Scientist: The starting design is a 70-residue minibinder aimed at a bacterial mRNA interferase.

Target: MKNDNLPKRGDIWLTNFDPTIGAEIRKIRPAIIISSDGIGRLPIKLIAPITDWKNYFNNDSWHIKIEPDLENNLSKVSTVDLLQIRGMDLQRLVKKIGVCSSEVMDKISAGIALLVEYEG

Starting binder: SRAELRAFARRLADRLIELALANGHPRRQARMLARMYLRQIDRRPGATRRTARRQYRRYVYYIRALRKDN

Modelled complex:
Amino acid sequence: MKNDNLPKRGDIWLTNFDPTIGAEIRKIRPAIIISSDGIGRLPIKLIAPITDWKNYFNNDSWHIKIEPDLENNLSKVSTVDLLQIRGMDLQRLVKKIGVCSSEVMDKISAGIALLVEYEG
Amino acid sequence: SRAELRAFARRLADRLIELALANGHPRRQARMLARMYLRQIDRRPGATRRTARRQYRRYVYYIRALRKDN
């Protein structure tokens, strides 16, 4: 709602990706905020876009499946695309539409750690 | 020796394939995870059996966290 709409980790927001170039994701699409709330007041968040699910995404570790539920308000089975993570200004965030479950957020974190070859 | 470390890591990589299949990862994905694991061990100077085991446990975590329901 209007007074509670400070973007937080795990929120799903309609996000304006334009302007973009080439194969970059375009238009207004849902995205998940993945950066820590502890970063503070910087006007930048790390986000991952949400797109349609494709069955061949089962062949990789960077497309995380997310199914509609009462909290995320997605209309269909979707994908969190971890190869399209971006730093984005808060001004690109149009409207909060829901919240991602802790289970999916854990999968996102594991997928990121795998992708960056975390060894710590 | 380096050859002994590689053999040990290969046995752990084979276990990762089995675990990934058991957690619903397709065979191609399971093989990719095992190759990533082996590359990480191979590129690290001074790696030991302890190093290989620690990284193996991390891949067990990834496989379980990213399990496929289908």

How does it sit?

Colleague: Every structure and binding effect here comes from a computer model, with nothing measured. The binder's second and third helices meet the target around Leu114, with Met32 against target Trp62 and Leu66 over target Ala110 and Gly111. At one edge, binder Arg39, Arg43 and Arg44 form salt bridges with the target's acidic tail, at Glu117 and Glu119. At the other, binder Gln29 and Lys68 hydrogen-bond to the target loop containing Asp60. Each step is compared with the template, the best design so far.

Scientist: Take Gln40 to Asn with Leu66 to Phe. Gln40 rests on target Glu117, and Leu66 covers target Lys107, Ala110 and Gly111. What happens?

Colleague: The predicted effect is strongly negative, and no reliable binding pose emerges. A phenyl ring may be too bulky against the target helix, though the shorter amide at 40 could also contribute.

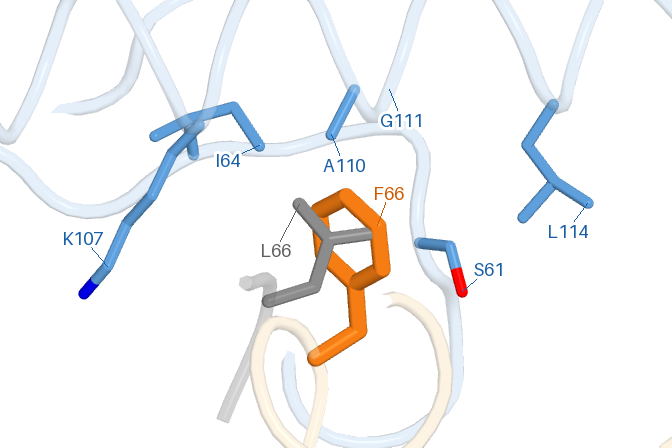
Binder Leu66 to Phe near target Lys107, Ala110 and Gly111, with the old side chain gray, the new one orange and target residues blue. Throughout, dashed lines are the polar contacts of just the one model drawn; the text goes by what most predictions agree on, which may be fewer bonds.

Scientist: What about Tyr59 to Phe, in the third helix? The tyrosine lies against target Leu114.

Colleague: The predicted effect is neutral, so the template stays. Phe59 only grazes Leu114, while binder Gln40 reaches target Glu119 and binder Gln29 loses its bond to the target Asp60 backbone. The hydroxyl seems dispensable.

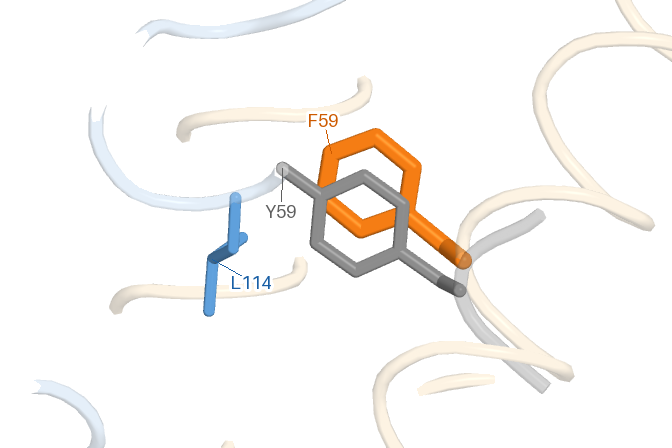
Binder Tyr59 to Phe beside target Leu114.

Scientist: Now Leu66 to Arg and Lys68 to Leu. Leu66 sits on the target helix, while Lys68 touches target Asn58 and bonds to the Asp60 backbone.

Colleague: This pair has a strongly negative predicted effect, with no dependable placement for the binder. Arginine would bring positive charge near target Lys107, and leucine's side chain cannot hydrogen-bond. Either could be responsible.

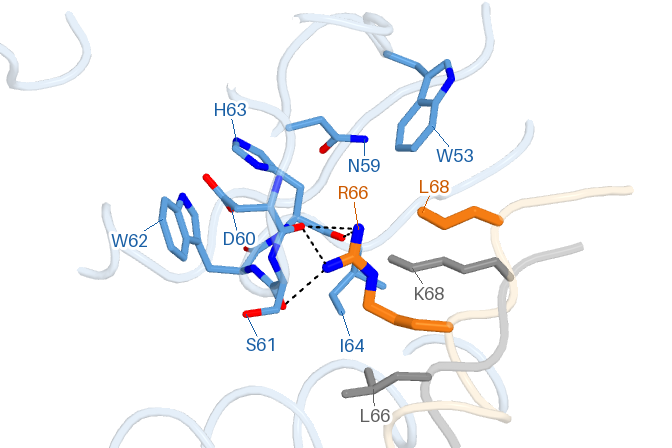
Binder Leu66 to Arg and Lys68 to Leu near target Asp60, Ser61 and Ile64.

Scientist: And Pro26 to Gln? That loop proline leans on target Asn58.

Colleague: The predicted effect is negligible, and the mutation isn't kept. Gln26 meets target Asn59 instead, and binder Gln29 loses its bond to the target Asp60 backbone. This edge of the interface appears forgiving.

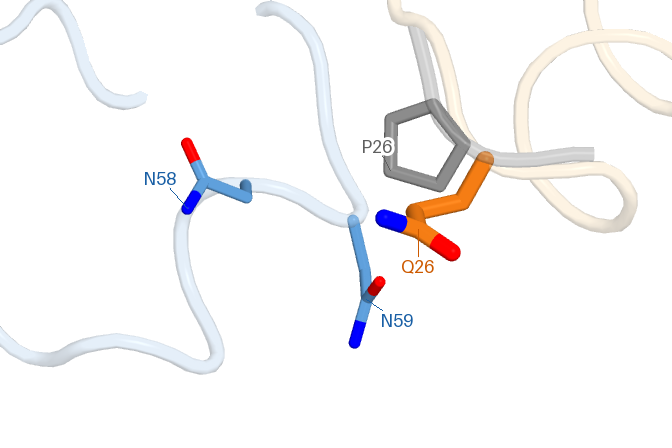
Binder Pro26 to Gln beside target Asn58 and Asn59.

Scientist: Consider Met36 to Phe, Gln55 to Arg and Tyr62 to Leu. Met36 contacts target Leu114, Gln55 skims target Tyr118 and Glu119, and Tyr62 covers target Ala113 and Leu114.

Colleague: Together their predicted effect is negative, and the pose becomes uncertain. Reshaping both side chains around Leu114 may spoil the fit, but no single mutation can be blamed.

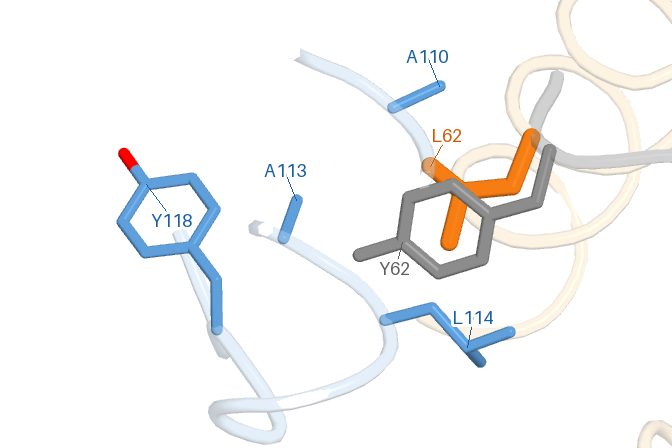
Binder Tyr62 to Leu near target Ala110, Ala113 and Leu114.

Scientist: How about Met32 to Phe, Met36 to Gln and Ala65 to Val? The methionines touch target Trp62 and Leu114 respectively, and Ala65 hardly reaches target Lys107 and Ala110.

Colleague: The predicted effect is positive, and this becomes the template. Phe32 stays on Trp62, Gln36 hydrogen-bonds to the Leu114 backbone and touches target Glu117, and Val65 settles against target Asp106, Lys107 and Ala110. Fuller packing and the new bond plausibly outweigh losses such as binder Arg44's salt bridge, though the credit can't be divided.

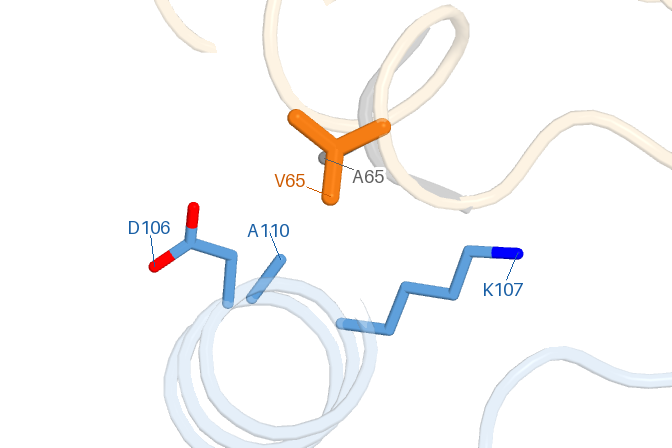
Binder Ala65 to Val beside target Asp106, Lys107 and Ala110.

Scientist: Suppose we then change Val65 to Gln, where the valine meets target Asp106, Lys107 and Ala110.

Colleague: That has a negative predicted effect, so valine stays. Gln65 keeps Asp106 and Ala110 but misses Lys107, and binder Gln29 slips off target Asp60. A compact nonpolar group probably fits here better than a flexible amide.

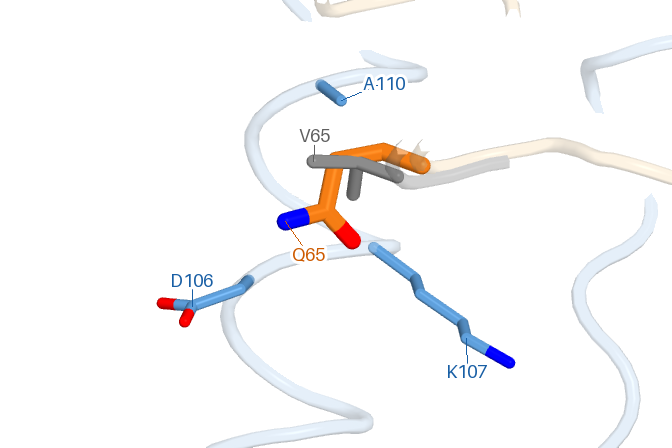
Binder Val65 to Gln beside target Asp106, Lys107 and Ala110.

Scientist: What does Gln29 to Met do? The glutamine touches target Asp60 and hydrogen-bonds to target Ser61.

Colleague: Its predicted effect is positive, and Met29 joins the template. It gives up the Ser61 bond, keeps Asp60 and reaches target Trp62. Elsewhere, binder Gln55 gains target Glu119 and binder Lys68 leaves target Asn58. Nonpolar contact with the tryptophan ring is probably worth more than the lost bond.

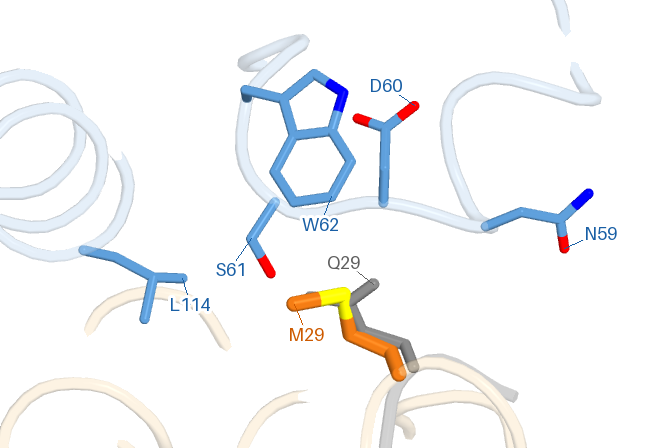
Binder Gln29 to Met near target Asp60, Ser61 and Trp62.

Scientist: Take Phe32 to Met, Tyr61 to Asn and Leu66 to Glu. Phe32 lies on target Trp62, Tyr61 brushes target Asp106 and Ala110, and Leu66 meets target Lys107 and Ala110.

Colleague: For this set the predicted effect is strongly negative, leaving no trustworthy pose. Burying a carboxylate in leucine's place could be costly, but the loss of the aromatic rings may matter too.

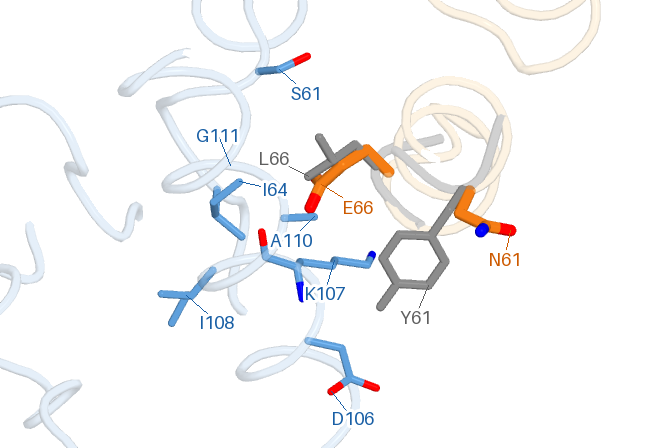
Binder Leu66 to Glu and Tyr61 to Asn, laid onto the template's pose near target Asp106, Lys107 and Ala110.

Scientist: And Leu33 to Met with Gln55 to Thr? Leu33 contacts target Leu114, and Gln55 contacts target Glu119.

Colleague: Here the predicted effect is positive, and both enter the template. Met33 remains on Leu114, while Thr55 has no lasting target contact. Binder Gln40 and Arg58 now hydrogen-bond to the target Tyr118 backbone, and Arg58 also lies along Glu119. The smaller threonine may give the tail room, or flexible methionine may adjust the packing.

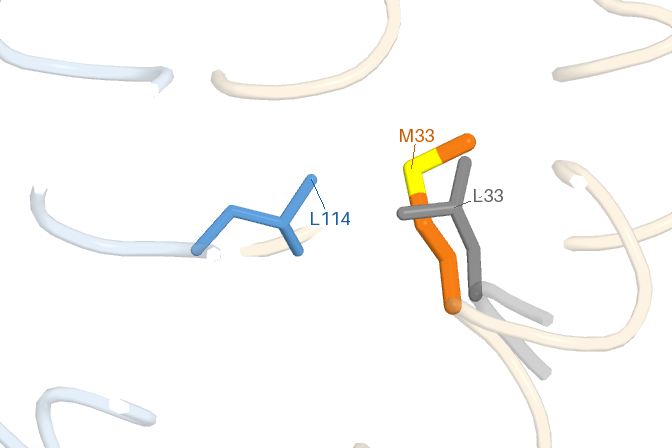
Binder Leu33 to Met beside target Leu114.

Scientist: What of Arg28 to Gln, Leu38 to Ala and Tyr59 to Phe? The first two don't consistently touch the target, and Tyr59 now just grazes target Leu114.

Colleague: The predicted effect is neutral, and none is adopted. Gln28 and Ala38 remain clear of the target, and Phe59 grazes it as before. Binder Phe32 loses a contact with Leu114, apparently at little cost.

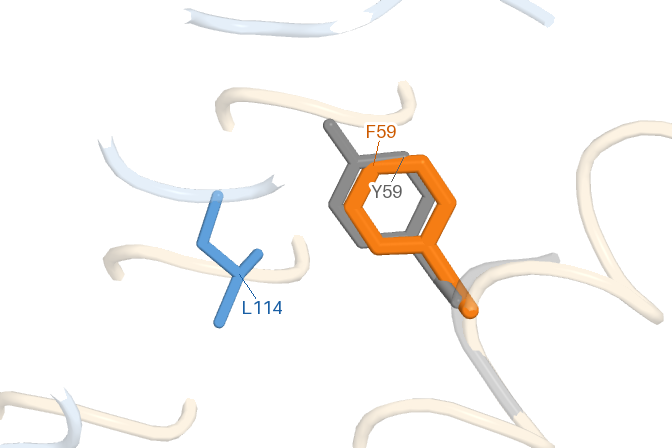
Binder Tyr59 to Phe next to target Leu114.

Scientist: Now Arg44 to Lys and Leu66 to Ala. Arg44 is only faintly in touch with target Glu119, while Leu66 covers target Lys107, Ala110 and Gly111.

Colleague: The predicted effect comes out strongly negative, without a credible pose. Lysine preserves the charge at a marginal contact, so a gap left by alanine is the likelier cause, though it isn't isolated.

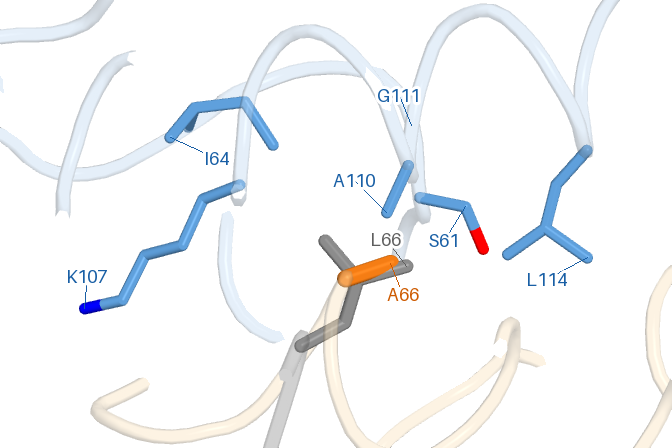
Binder Leu66 to Ala near target Lys107, Ala110 and Gly111.

Scientist: How does Arg35 to Gly fare with Tyr59 to Phe? Arg35 has no regular target partner, and Tyr59 skims target Leu114.

Colleague: The predicted effect is negligible, leaving the template unchanged. Gly35 stays out of contact, Phe59 skims Leu114, and binder Phe32 again loses that leucine. Glycine tends to destabilize helices, but no penalty is evident here.

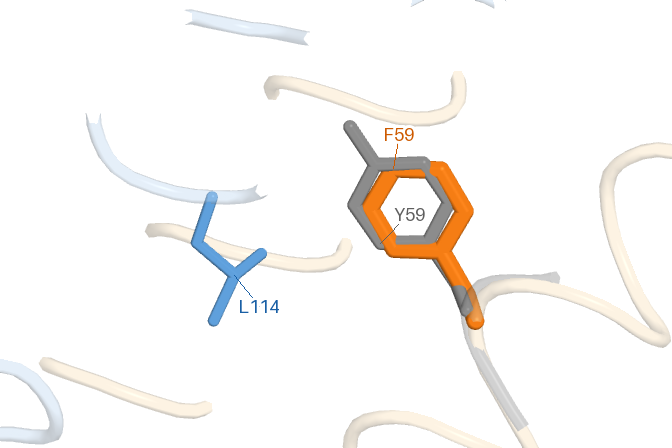
Binder Tyr59 to Phe alongside target Leu114.

Scientist: Consider Arg43 to His, Arg58 to Asp and Tyr62 to Arg. Arg43 pairs with target Glu117 and Glu119, Arg58 holds target Tyr118 and Glu119, and Tyr62 spans target Ala110, Ala113 and Leu114.

Colleague: Their combined predicted effect is strongly negative. His43 loses the salt bridges, and Asp58 merely brushes target Gly120. Arg62 keeps the tyrosine's partners and even bonds to the Tyr118 backbone. Losing positive charge at 43 and reversing it at 58, beside an acidic tail, is a plausible cause, though Arg62 may share the blame.

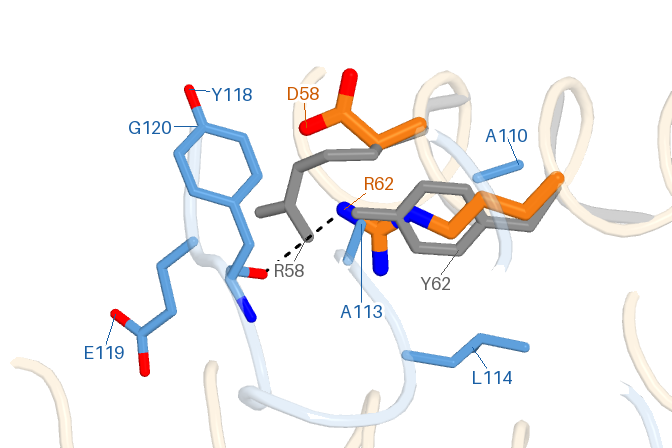
Binder Tyr62 to Arg and Arg58 to Asp near target Leu114, Tyr118, Glu119 and Gly120.

Scientist: What about Leu66 to Trp alone, at the contact with target Lys107, Ala110 and Gly111?

Colleague: By itself it has a strongly negative predicted effect, and the model finds no convincing pose. Alanine and glycine let the binder approach the target helix closely, probably leaving no room for an indole ring. With the other substitutions at 66, this suggests a need for a medium-sized nonpolar side chain.

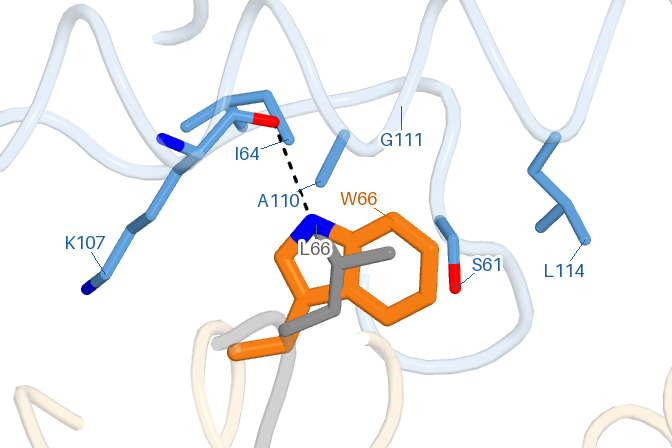
Binder Leu66 to Trp near target Lys107, Ala110 and Gly111.

Scientist: And Asp42 to Arg? The aspartate makes no sustained contact with the target.

Colleague: The predicted effect is neutral, so Asp42 stays. Arg42 finds no partner either. Extra positive charge seems to offer little unless it reaches the target's glutamates.

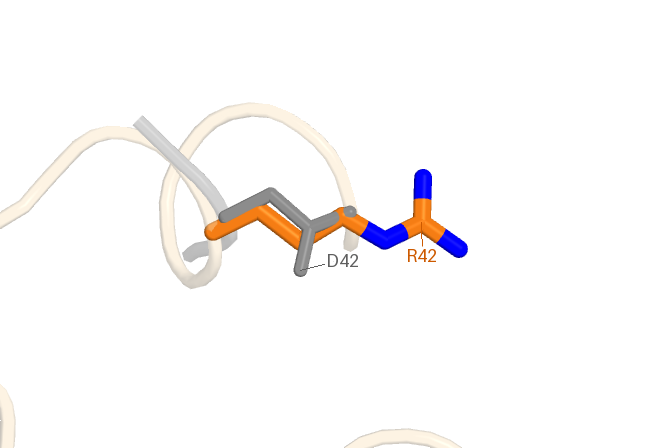
Binder Asp42 to Arg, with no target residue near enough to be drawn.

Scientist: Take Pro26 to Ser. In this template the proline rests on target Asn59.

Colleague: It has essentially no predicted effect and isn't carried forward. Ser26 bonds to the Asn59 backbone, and binder Asn70 bonds to target Asn58. Such peripheral hydrogen bonds may do little more than replace bonds to water.

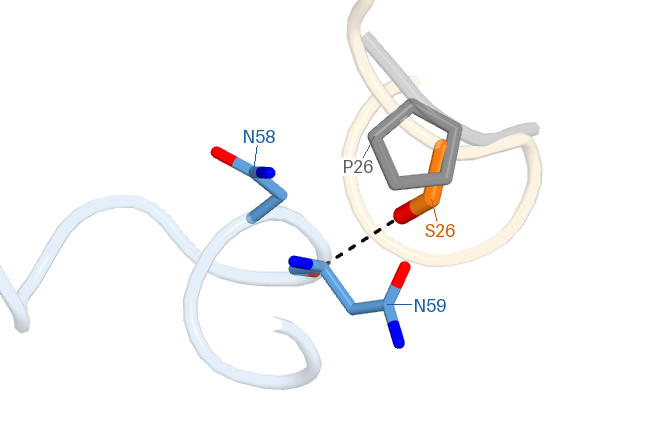
Binder Pro26 to Ser beside target Asn58 and Asn59.

Scientist: What happens with Met29 to Gln, where the methionine touches target Asp60 and Trp62?

Colleague: The predicted effect is negative, so methionine remains. Gln29 keeps Asp60 and recovers the bond to target Ser61, but loses Trp62. This mirrors the earlier swap and supports the value of covering the tryptophan.

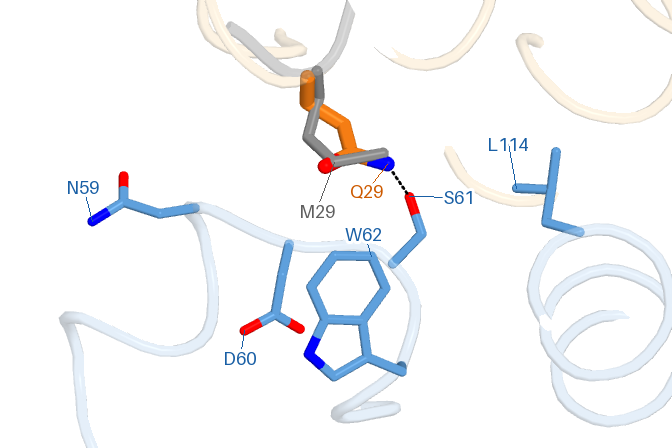
Binder Met29 to Gln near target Asp60, Ser61 and Trp62.

Scientist: Which design is best overall?

Colleague: The template carrying Gln29 to Met, Met32 to Phe, Leu33 to Met, Met36 to Gln, Gln55 to Thr and Ala65 to Val. Its interface is modelled with confidence, and its predicted binding is far better than the starting design's.

Final binder: SRAELRAFARRLADRLIELALANGHPRRMARFMARQYLRQIDRRPGATRRTARRTYRRYVYYIRVLRKDN

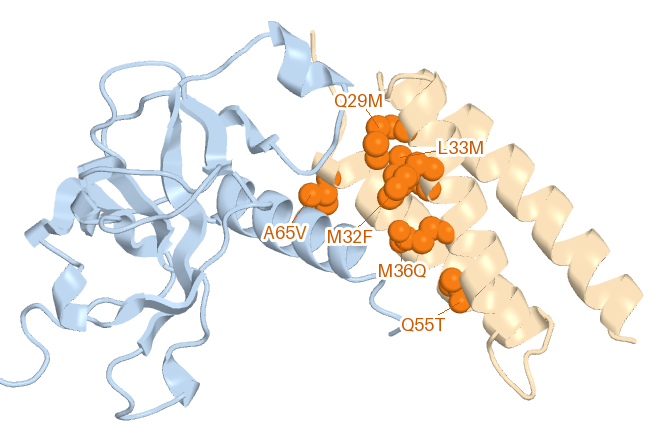
The whole final complex, with the target pale blue, the binder pale orange and side chains that differ from the start as orange spheres.

Scientist: So what does this target want from a binder?

Colleague: The predictions favor nonpolar cover for target Trp62 and Leu114, supplied by binder Met29, Phe32, Met33 and Tyr62. Against the target helix from Asp106 to Gly111, they favor modestly sized aliphatic side chains, Val65 and Leu66. Toward the tail, the favored design uses binder Arg39 and Arg43 to pair with glutamates, and Gln36, Gln40 and Arg58 to hydrogen-bond with target backbone. The evidence is clearest at 29, 65 and 66, where mutations were tested alone.

The predictions argue against glutamine at 29 or 65 and tryptophan at 66. Less directly, they disfavor other bulky, tiny or charged residues at 66, and removing the arginines that hold the tail. Extra hydrogen bonds at the rim and charges that reach no partner bring no predicted gain.